Designing a nanobody against a SpoU-type RNA methyltransferase domain

A proline lies at the heart of this site, in a target loop between a helix and a short strand, with hydrophobic side chains on either side. The target is a SpoU-type tRNA/rRNA methyltransferase domain from Alphaproteobacteria. All structures here are models, and the effects on binding are calculated estimates that no experiment has checked.

Target sequence: MRLVLCGVQSPINIGMILRSAEIYRVAVLIHDAYGVFSDKGKVRTISDFGCGALQRHPPSIVKTLSVSDLRGRLVRSDTVAGAQSHLAFEWQAGDSLLIGNEYDGVPQDLAAASHASVTIPMPPGHFPKPESFDPIDSERAARIARQGMPSLNTAVAASAMISAAYARGLLG

Starting nanobody: QVQLVESGGGLVRTGGSLRLSCAASGSFFGNVPIKWYRQAPGLQREWIATIFSFGETYYASSVEGRFTGSRENEETVYLYLNNLEPEDTAVYYCEVESFEYGRSYWGQGTQVTVSS

Computed backbone of the complex, before any changes:
């Protein structure tokens, strides 16, 4: 299993994911759609929250990403019907786990080309809807609020996926 | 699939300078950072620098201010070793982690020897 970060915007989330990836020796590809790596302050934050993982286990970084750039089976993280639990998912060599953007998820072309879906089961119940953290795009905030579904932080979800695969001896 | 070749090592006096180069060949997906390590006799391999294509270079504290990394292009980097001391005597390696193959590739190393 290896990670593909699809337009992840938070340098804190990126840093935390890189730390988990270093510990578990998981290769990371970042689709830097939002220029995070062009901002020195954000790169510093990635380095700090990764505790130096950025330097020791650096990701591959691309500005553009299409389906044809990715080899092997594509697995998206999703809560759709038919998604398999991360606790039972049978990872294969060369699998890429697609980690979606904090706001928009996995890009539609990559999601449509995905061979499988994996989810982290959560207890049923009422959770507060996430508030918008984007003061420029209120339509995104309204869309998140309308969905009303609980979600894990992106870095927490990625680390939970990695840890479950490791516990089953499927990381390699 | 991926090959790395270091060069530029040699014997220098204390206070001297060297330029190491790392040439990477093969298929790389995306901008791939190139890392420098060194291994002194009887010691563990030590990370010393990471050179990103986006203009950032990071150094271990043991070499910061004396060593300077630069990236010529996606496949070639240099490491300038200045104000060398006997403690800098080591085999110097470059390393790349391939996303496509999920593994690290290492060069054969280049010997740097600093005489008193």
């Amino acid at each position: 299993m290896r990670l593909v970060l699809c337009g992840v915007q938070s340098p804190i989330n990126i840093g935390m994911i890189l730390r988990s990836a270093e510990i578990y020796r998981v290769a990371v590809l970042i689709h830097d759609a939002y220029g995070v790596f062009s901002d020195k302050g954000k790169v510093r934050t990635i380095s700090d929250f990764g505790c130096g993982a950025l330097q020791r286990h650096p990701p591959s970084i691309v500005k553009t990403l299409s389906v044809s750039d990715l080899r092997g089976r594509l697995v998206r993280s999703d809560t759709v019907a038919g998604a398999q639990s991360h606790l039972a998912f049978e990872w294969q060599a060369g699998d890429s786990l697609l980690i979606g953007n904090e706001y928009d998820g996995v890009p539609q072309d990559l999601a449509a080309a995905s061979h499988a879906s994996v989810t982290i089961p959560m207890p049923p119940g009422h959770f507060p809807k996430p508030e918008s953290f984007d003061p420029i795009d209120s339509e995104r905030a309204a869309r998140i609020a309308r969905q009303g579904m609980p979600s894990l932080n992106t870095a927490v979800a990625a680390s939970a996926m990695i840890s479950a695969a490791y516990a089953r001896g499927l990381l390699g | 699939q991926v090959q790395l070749v270091e060069s530029g090592g040699g014997l220098v006096r204390t206070g001297g300078s060297l330029r190491l180069s790392c040439a990477a060949s093969g298929s790389f997906f995306g901008n791939v950072p190139i890392k420098w390590y060194r291994q002194a006799p009887g010691l563990q391999r030590e990370w010393i620098a990471t050179i990103f294509s986006f203009g950032e270079t990071y150094y271990a504290s043991s070499v910061e201010g004396r060593f300077t990394g630069s990236r010529e292009n996606e496949e070639t980097v240099y490491l300038y070793l200045n104000n060398l001391e006997p403690e800098d005597t080591a085999v110097y390696y470059c390393e790349v982690e391939s996303f496509e193959y999920g593994r690290s590739y290492w060069g054969q190393g280049t010997q740097v020897t600093v005489s008193s």

Numbering runs sequentially along each chain, not by an antibody scheme. At the start, the binder's CDR1 and CDR2 flank target Pro58, while CDR3 lies against the strands carrying target Arg2 and Leu29. Every edit is to the binder. Each mutant is made from and compared with the running best, and its edits carry forward only if it takes that place.

1. The first mutant changes proline 33 to tryptophan, phenylalanine 52 to tyrosine, glutamate 56 to arginine and phenylalanine 99 to leucine. Positions 33 and 52 rest on target Pro58, 56 grazes target Lys40, and 99 covers target Ala27 to Leu29. Predicted binding is far weaker. No reliable pose emerges, though crowding around the target proline is one possible cause.

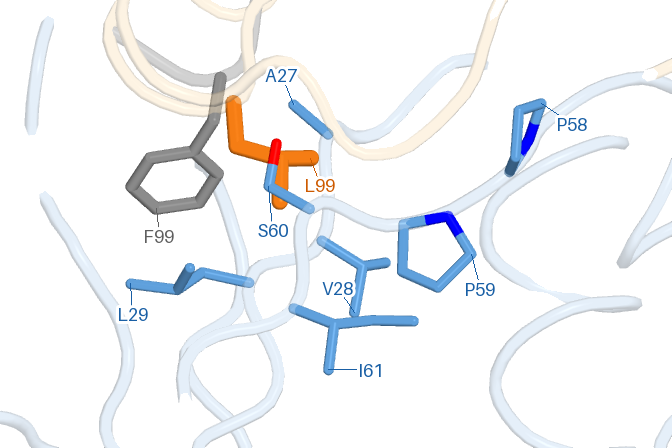
Phenylalanine 99 to leucine, overlaid on the earlier pose near target Ala27 to Leu29, with the old side chain gray, the new orange and the target blue. These views use one predicted model apiece and draw its polar contacts as dashes; some don't hold up in repeat predictions, and the text doesn't count them.

2. Valine 32 to histidine alters a residue that skims target Ser60, and phenylalanine 52 to leucine one that contacts target Leu54 and Pro58. The pair is predicted to be harmless, with no gain. Leucine still reaches target Leu54, suggesting that a ring is dispensable here. The binder's Phe29 also leaves target Leu29, Val62 and Leu65.

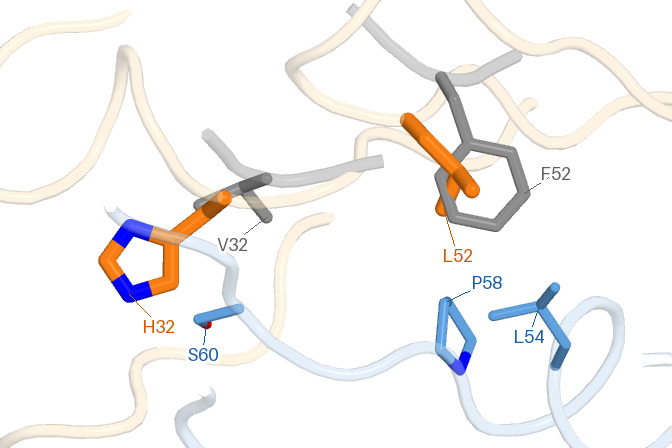
Phenylalanine 52 to leucine and valine 32 to histidine, with target Leu54, Pro58 and Ser60.

3. Next come asparagine 31 to glycine, glutamate 97 to proline, tyrosine 101 to asparagine and glycine 102 to serine. Residue 31 hydrogen-bonds to target Ile61, backbone to backbone, and 97 to target His57; the others are peripheral. The calculation strongly disfavors this mutant and cannot place it with confidence. Glycine and proline may disturb the loops' shapes.

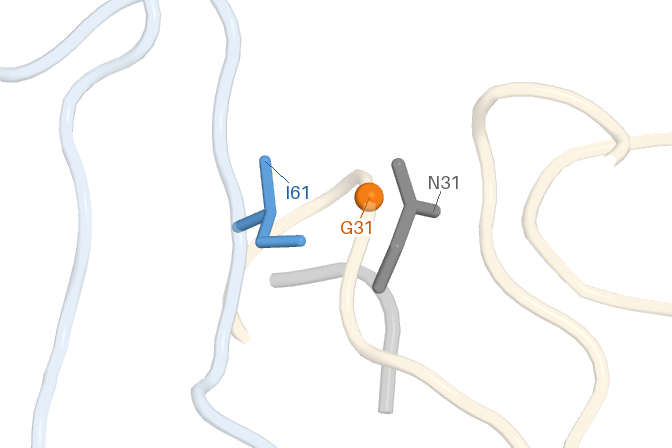
Asparagine 31 to glycine beside target Ile61.

4. Phenylalanine 29 to glutamate replaces a ring lying on target Leu29, Val62, Leu65 and Asp69. Lysine 35 to serine shortens a side chain that hydrogen-bonds to the backbone of target Arg56. The mutant is predicted to bind worse, and its pose is uncertain. Glutamate probably suits that greasy, partly acidic patch poorly, and serine may fall short of the backbone.

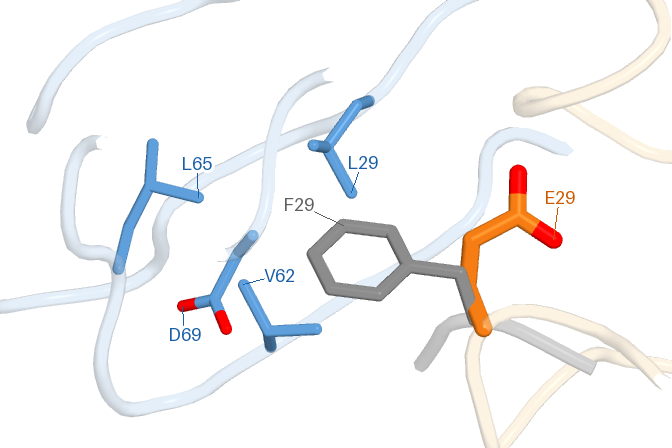
Phenylalanine 29 to glutamate, with target Leu29, Val62, Leu65 and Asp69.

5. This mutant takes glycine 30 to proline, lysine 35 to arginine, phenylalanine 99 to tyrosine and tyrosine 101 to phenylalanine. Positions 30 and 101 hardly meet the target, whereas 35 engages target Arg56 and 99 target Arg2 and Leu29. The set is expected to hurt badly. Without a dependable pose, the cause stays open.

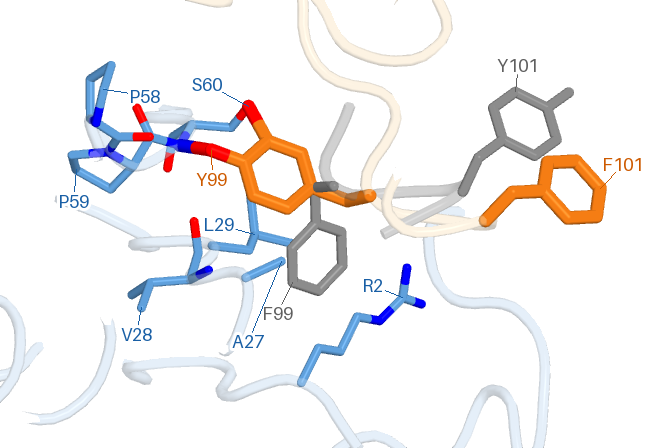
Phenylalanine 99 to tyrosine and tyrosine 101 to phenylalanine, near target Arg2, Ala27 and Leu29.

6. Glycine 30 to leucine and asparagine 31 to aspartate, both beside target Ile61, accompany threonine 50 to phenylalanine and tyrosine 101 to arginine. The threonine hydrogen-bonds to the backbone of target Gln55; the tyrosine brushes target Arg71. Predicted binding is much weaker, with no settled pose. A ring may be too large for position 50, though nothing isolates it.

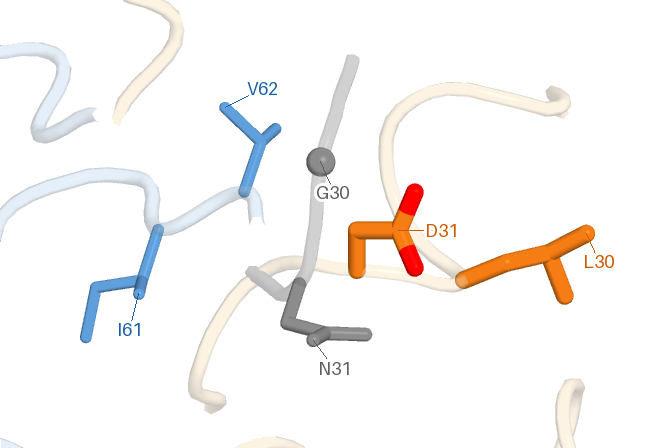
Asparagine 31 to aspartate and glycine 30 to leucine, overlaid on the earlier pose by target Ile61 and Val62.

7. Asparagine 31 to leucine and threonine 50 to valine change the residues hydrogen-bonded to target Ile61 and Gln55, respectively. Predicted binding is about the same. Both bonds disappear, but valine still sits against target Gln55. Since it is nearly threonine's shape, fit may matter more than polarity at 50.

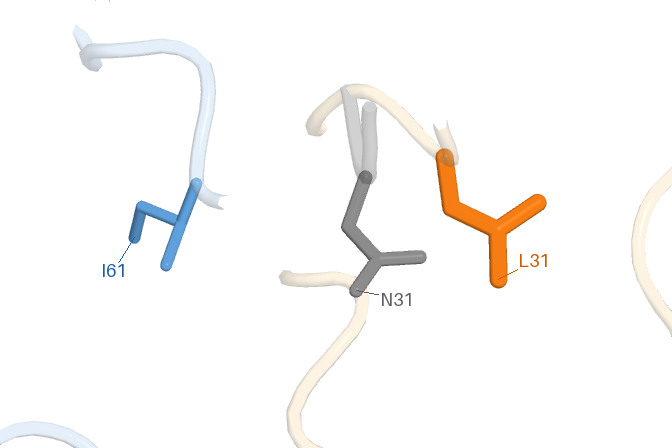
Asparagine 31 to leucine beside target Ile61.

8. Glutamate 56 to isoleucine and tyrosine 58 to phenylalanine alter CDR2 residues that respectively graze target Lys40 and lean on target Gln55. Predicted binding is stronger, and this becomes the running best. Isoleucine contacts target Lys40 and Val43, while phenylalanine spreads across target Val43, Ser47, Leu54 and Gln55. Shedding a charge and a hydroxyl probably makes this helical surface easier to bury; the credit is shared.

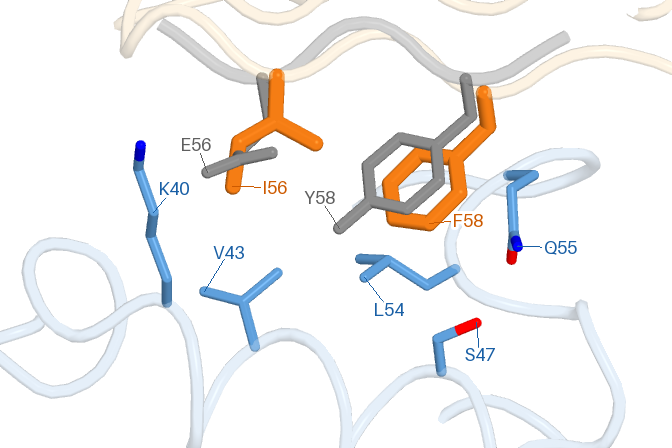
Tyrosine 58 to phenylalanine and glutamate 56 to isoleucine, with target Lys40, Val43, Ser47, Leu54 and Gln55.

9. Valine 32 to asparagine, near target Ser60, is paired with glutamate 100 to phenylalanine, which replaces the salt-bridge partner of target Arg71. The calculation is essentially indifferent. Asparagine hydrogen-bonds to target Ser60 and phenylalanine meets target Asp69. These gains may offset the lost salt bridge and the binder's Phe29 slipping off its hydrophobic patch.

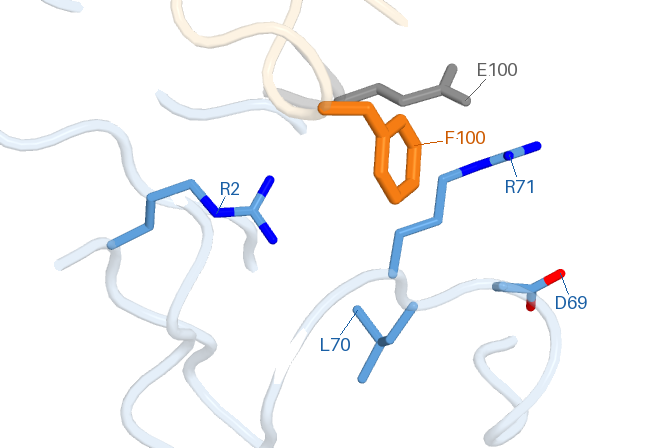
Glutamate 100 to phenylalanine, with target Arg2, Asp69, Leu70 and Arg71.

10. Glutamate 97 to proline removes the partner of target His57, and phenylalanine 99 to tryptophan enlarges the ring on target Ala27 to Leu29. Together they are predicted to be harmful. Tryptophan reaches further, to target Val4, Ser60 and Leu70, but the backbone bond to target Arg2 goes, and proline makes no lasting contact. I suspect proline distorts CDR3, although the edits are not separated.

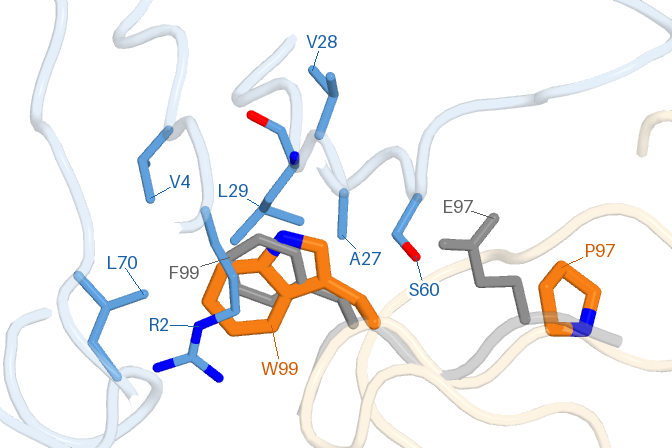
Phenylalanine 99 to tryptophan and glutamate 97 to proline, with target Arg2, Val4, Leu29 and Leu70.

11. Here the edits are phenylalanine 29 to tryptophan, glycine 30 to aspartate, threonine 50 to asparagine and phenylalanine 54 to tryptophan. Positions 29 and 30 lie by target Val62, 50 on target Gln55, and 54 on target Phe37, Val43 and Ile61. The mutant is predicted to bind far worse and finds no convincing pose. The larger rings may overfill their sites.

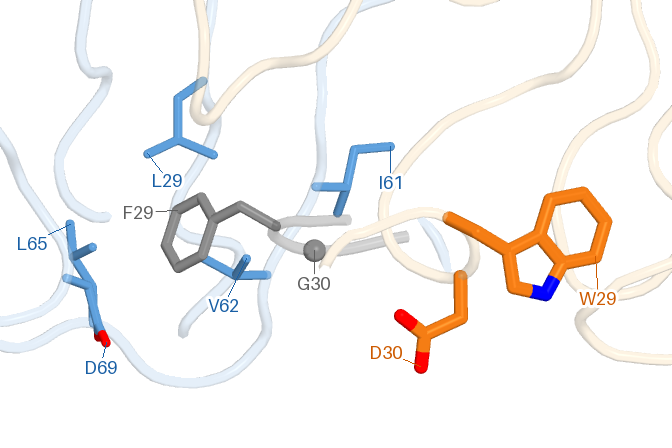
Phenylalanine 29 to tryptophan and glycine 30 to aspartate, overlaid on the earlier pose near target Leu29, Ile61 and Val62.

12. Phenylalanine 29 to tryptophan returns with phenylalanine 52 to tryptophan. The first old ring lies on the patch around target Val62, the second on target Leu54 and Pro58. Predicted binding is far weaker, and the placement is unreliable. Excess bulk at either position is a reasonable guess.

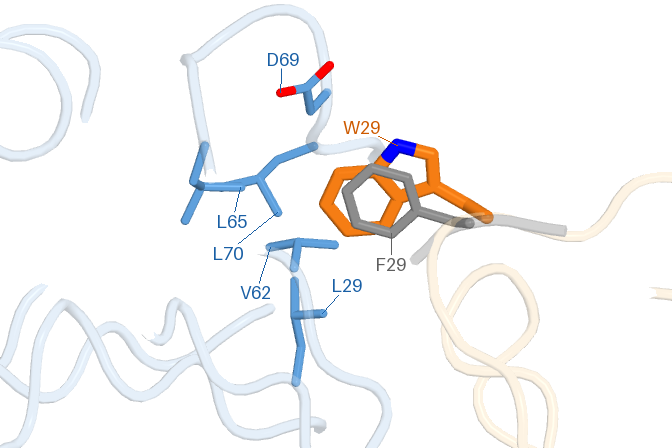
Phenylalanine 29 to tryptophan, with target Leu29, Val62, Leu65, Asp69 and Leu70.

13. Proline 33 to tryptophan and lysine 35 to tyrosine change residues on target Pro58. Phenylalanine 54 to valine and phenylalanine 58 to arginine change rings that both contact target Val43. The combination is heavily disfavored by the calculation. No trustworthy pose remains, perhaps because it crowds the target proline while stripping hydrophobic cover from the helices.

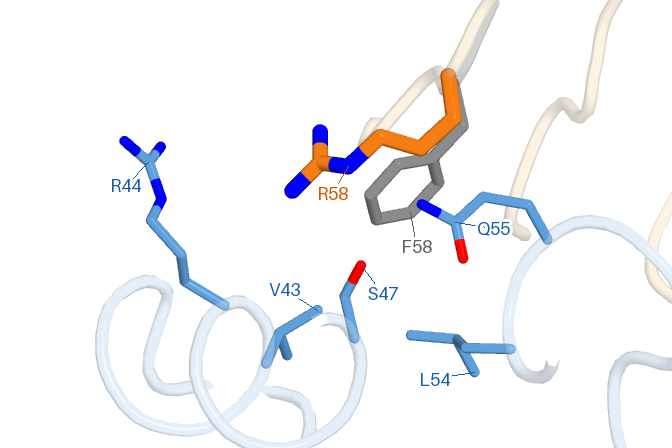
Phenylalanine 58 to arginine, overlaid on the earlier pose near target Val43, Arg44, Leu54 and Gln55.

14. Phenylalanine 99 to leucine comes with tyrosine 101 to tryptophan. The phenylalanine rests on target Arg2 and Ala27 to Leu29, while the tyrosine just reaches target Arg71. This is expected to hurt severely, and the pose is undefined. As in mutant 1, leucine may be too small at 99, but it is never tested alone.

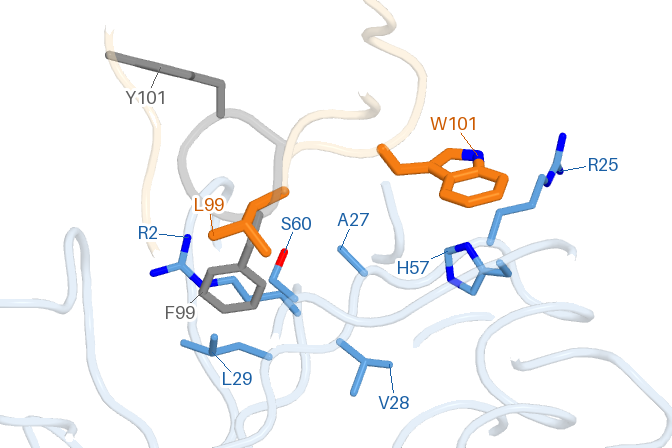
Phenylalanine 99 to leucine and tyrosine 101 to tryptophan, near target Arg2, Ala27, Leu29 and His57.

15. This mutant combines phenylalanine 52 to leucine, serine 53 to proline, phenylalanine 99 to tryptophan and glutamate 100 to phenylalanine. Position 52 contacts target Leu54 and Pro58, 53 has no steady partner, 99 bonds to target Arg2, and 100 pairs with target Arg71. Predicted binding is far stronger, making this the running best. Leucine keeps its predecessor's contacts, and proline meets target Ile61. Tryptophan retains the backbone bond, hydrogen-bonds to the backbone of target Leu3, and adds target Val4 and Leu70. Phenylalanine 100 covers target Leu29, Ser60 and Val62, and its backbone bonds to target Arg71. It seems to take over from the binder's Phe29, which withdraws as the binder's Phe28 meets target Asp69. The other three edits appeared earlier without a gain, so the new proline or the combination may be responsible.

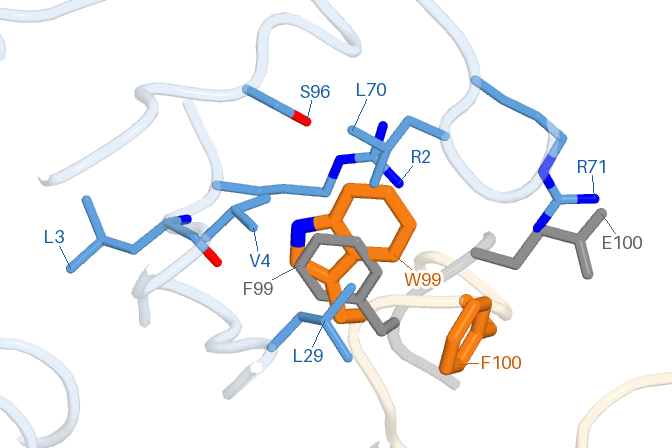
Phenylalanine 99 to tryptophan and glutamate 100 to phenylalanine, with target Arg2, Leu3, Val4, Leu29, Leu70 and Arg71.

16. Phenylalanine 28 to valine shrinks the residue on target Asp69, while threonine 57 to alanine changes one without a regular partner. Predicted binding is much weaker. Neither new residue holds a contact, and the binder's Asn31 loses a hydrogen bond to target Ile61 as its Trp47 leaves target Gln55. Such scattered losses suggest a shift in seating, which either edit could cause.

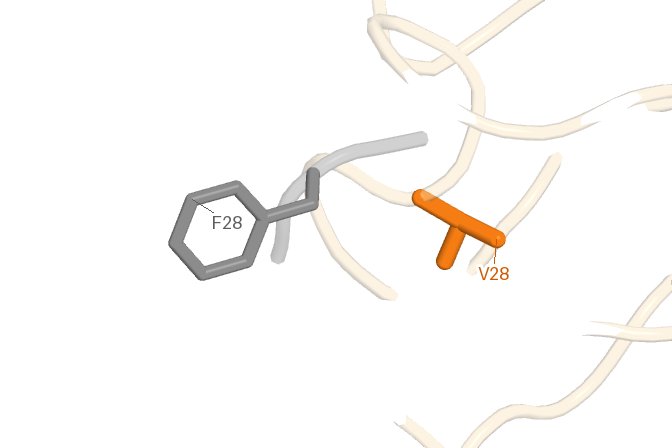
Phenylalanine 28 to valine, with the old binder overlaid on the new pose and no target residue near enough to draw.

17. The edits are leucine 52 to proline, isoleucine 56 to leucine, serine 98 to alanine and phenylalanine 100 to tyrosine. In order, the old residues touch target Leu54 and Pro58, Phe37 and Val43, Ala27 and Ser60 (lightly), and the patch around Val62. The mutant is predicted to bind far worse. Proline and alanine lose contact, leucine keeps only target Val43, and tyrosine touches only target Arg71. Reduced hydrophobic burial is the likely reason.

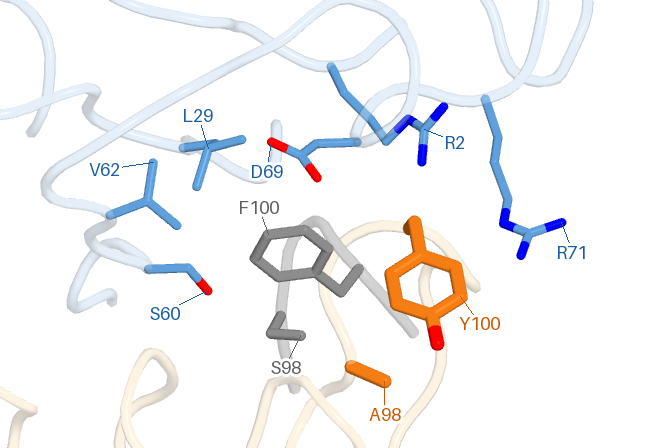
Phenylalanine 100 to tyrosine and serine 98 to alanine, with target Leu29, Ser60, Val62 and Arg71.

The overall best is mutant 15, which inherits the edits of mutant 8. It has a confidently modeled interface and is predicted to bind far better than the starting nanobody.

Final sequence: QVQLVESGGGLVRTGGSLRLSCAASGSFFGNVPIKWYRQAPGLQREWIATILPFGITFYASSVEGRFTGSRENEETVYLYLNNLEPEDTAVYYCEVESWFYGRSYWGQGTQVTVSS

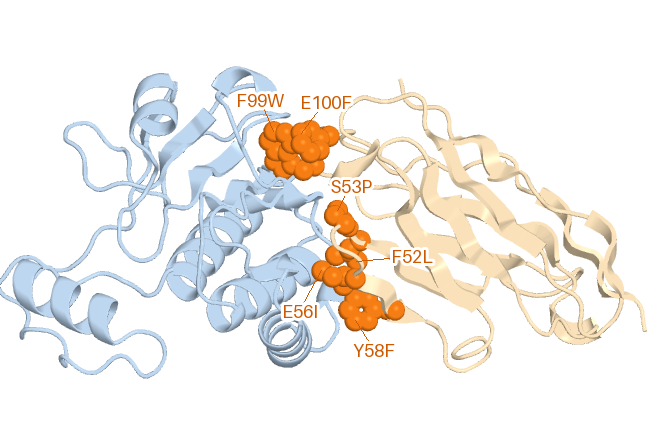
The final complex, target pale blue and binder pale orange, with side chains that differ from the start as orange spheres.

The predictions favor well-fitted hydrophobic cover on both sides of target Pro58. On the strand side, that means tryptophan at binder position 99, hydrogen-bonded to target Arg2 and Leu3, and phenylalanine at 100 over target Leu29 and Val62, even without the salt bridge. On the helical side, it means isoleucine at 56 and phenylalanine at 54 and 58, against target Phe37, Val43 and Leu54. Between them, the favored binder has Pro33 and Leu52 on target Pro58, Pro53 and Asn31 at target Ile61, and Lys35 and Thr50 bonded to the target backbone. Its Phe28 and Glu97 also appear worth keeping.

The predictions disfavor mutants with larger rings at binder positions 29, 33, 50 or 52, leucine at 99, tyrosine at 100, proline at 52 or 97, or charge on the hydrophobic patches. Each was tried only alongside other edits, so these are cautions about combinations.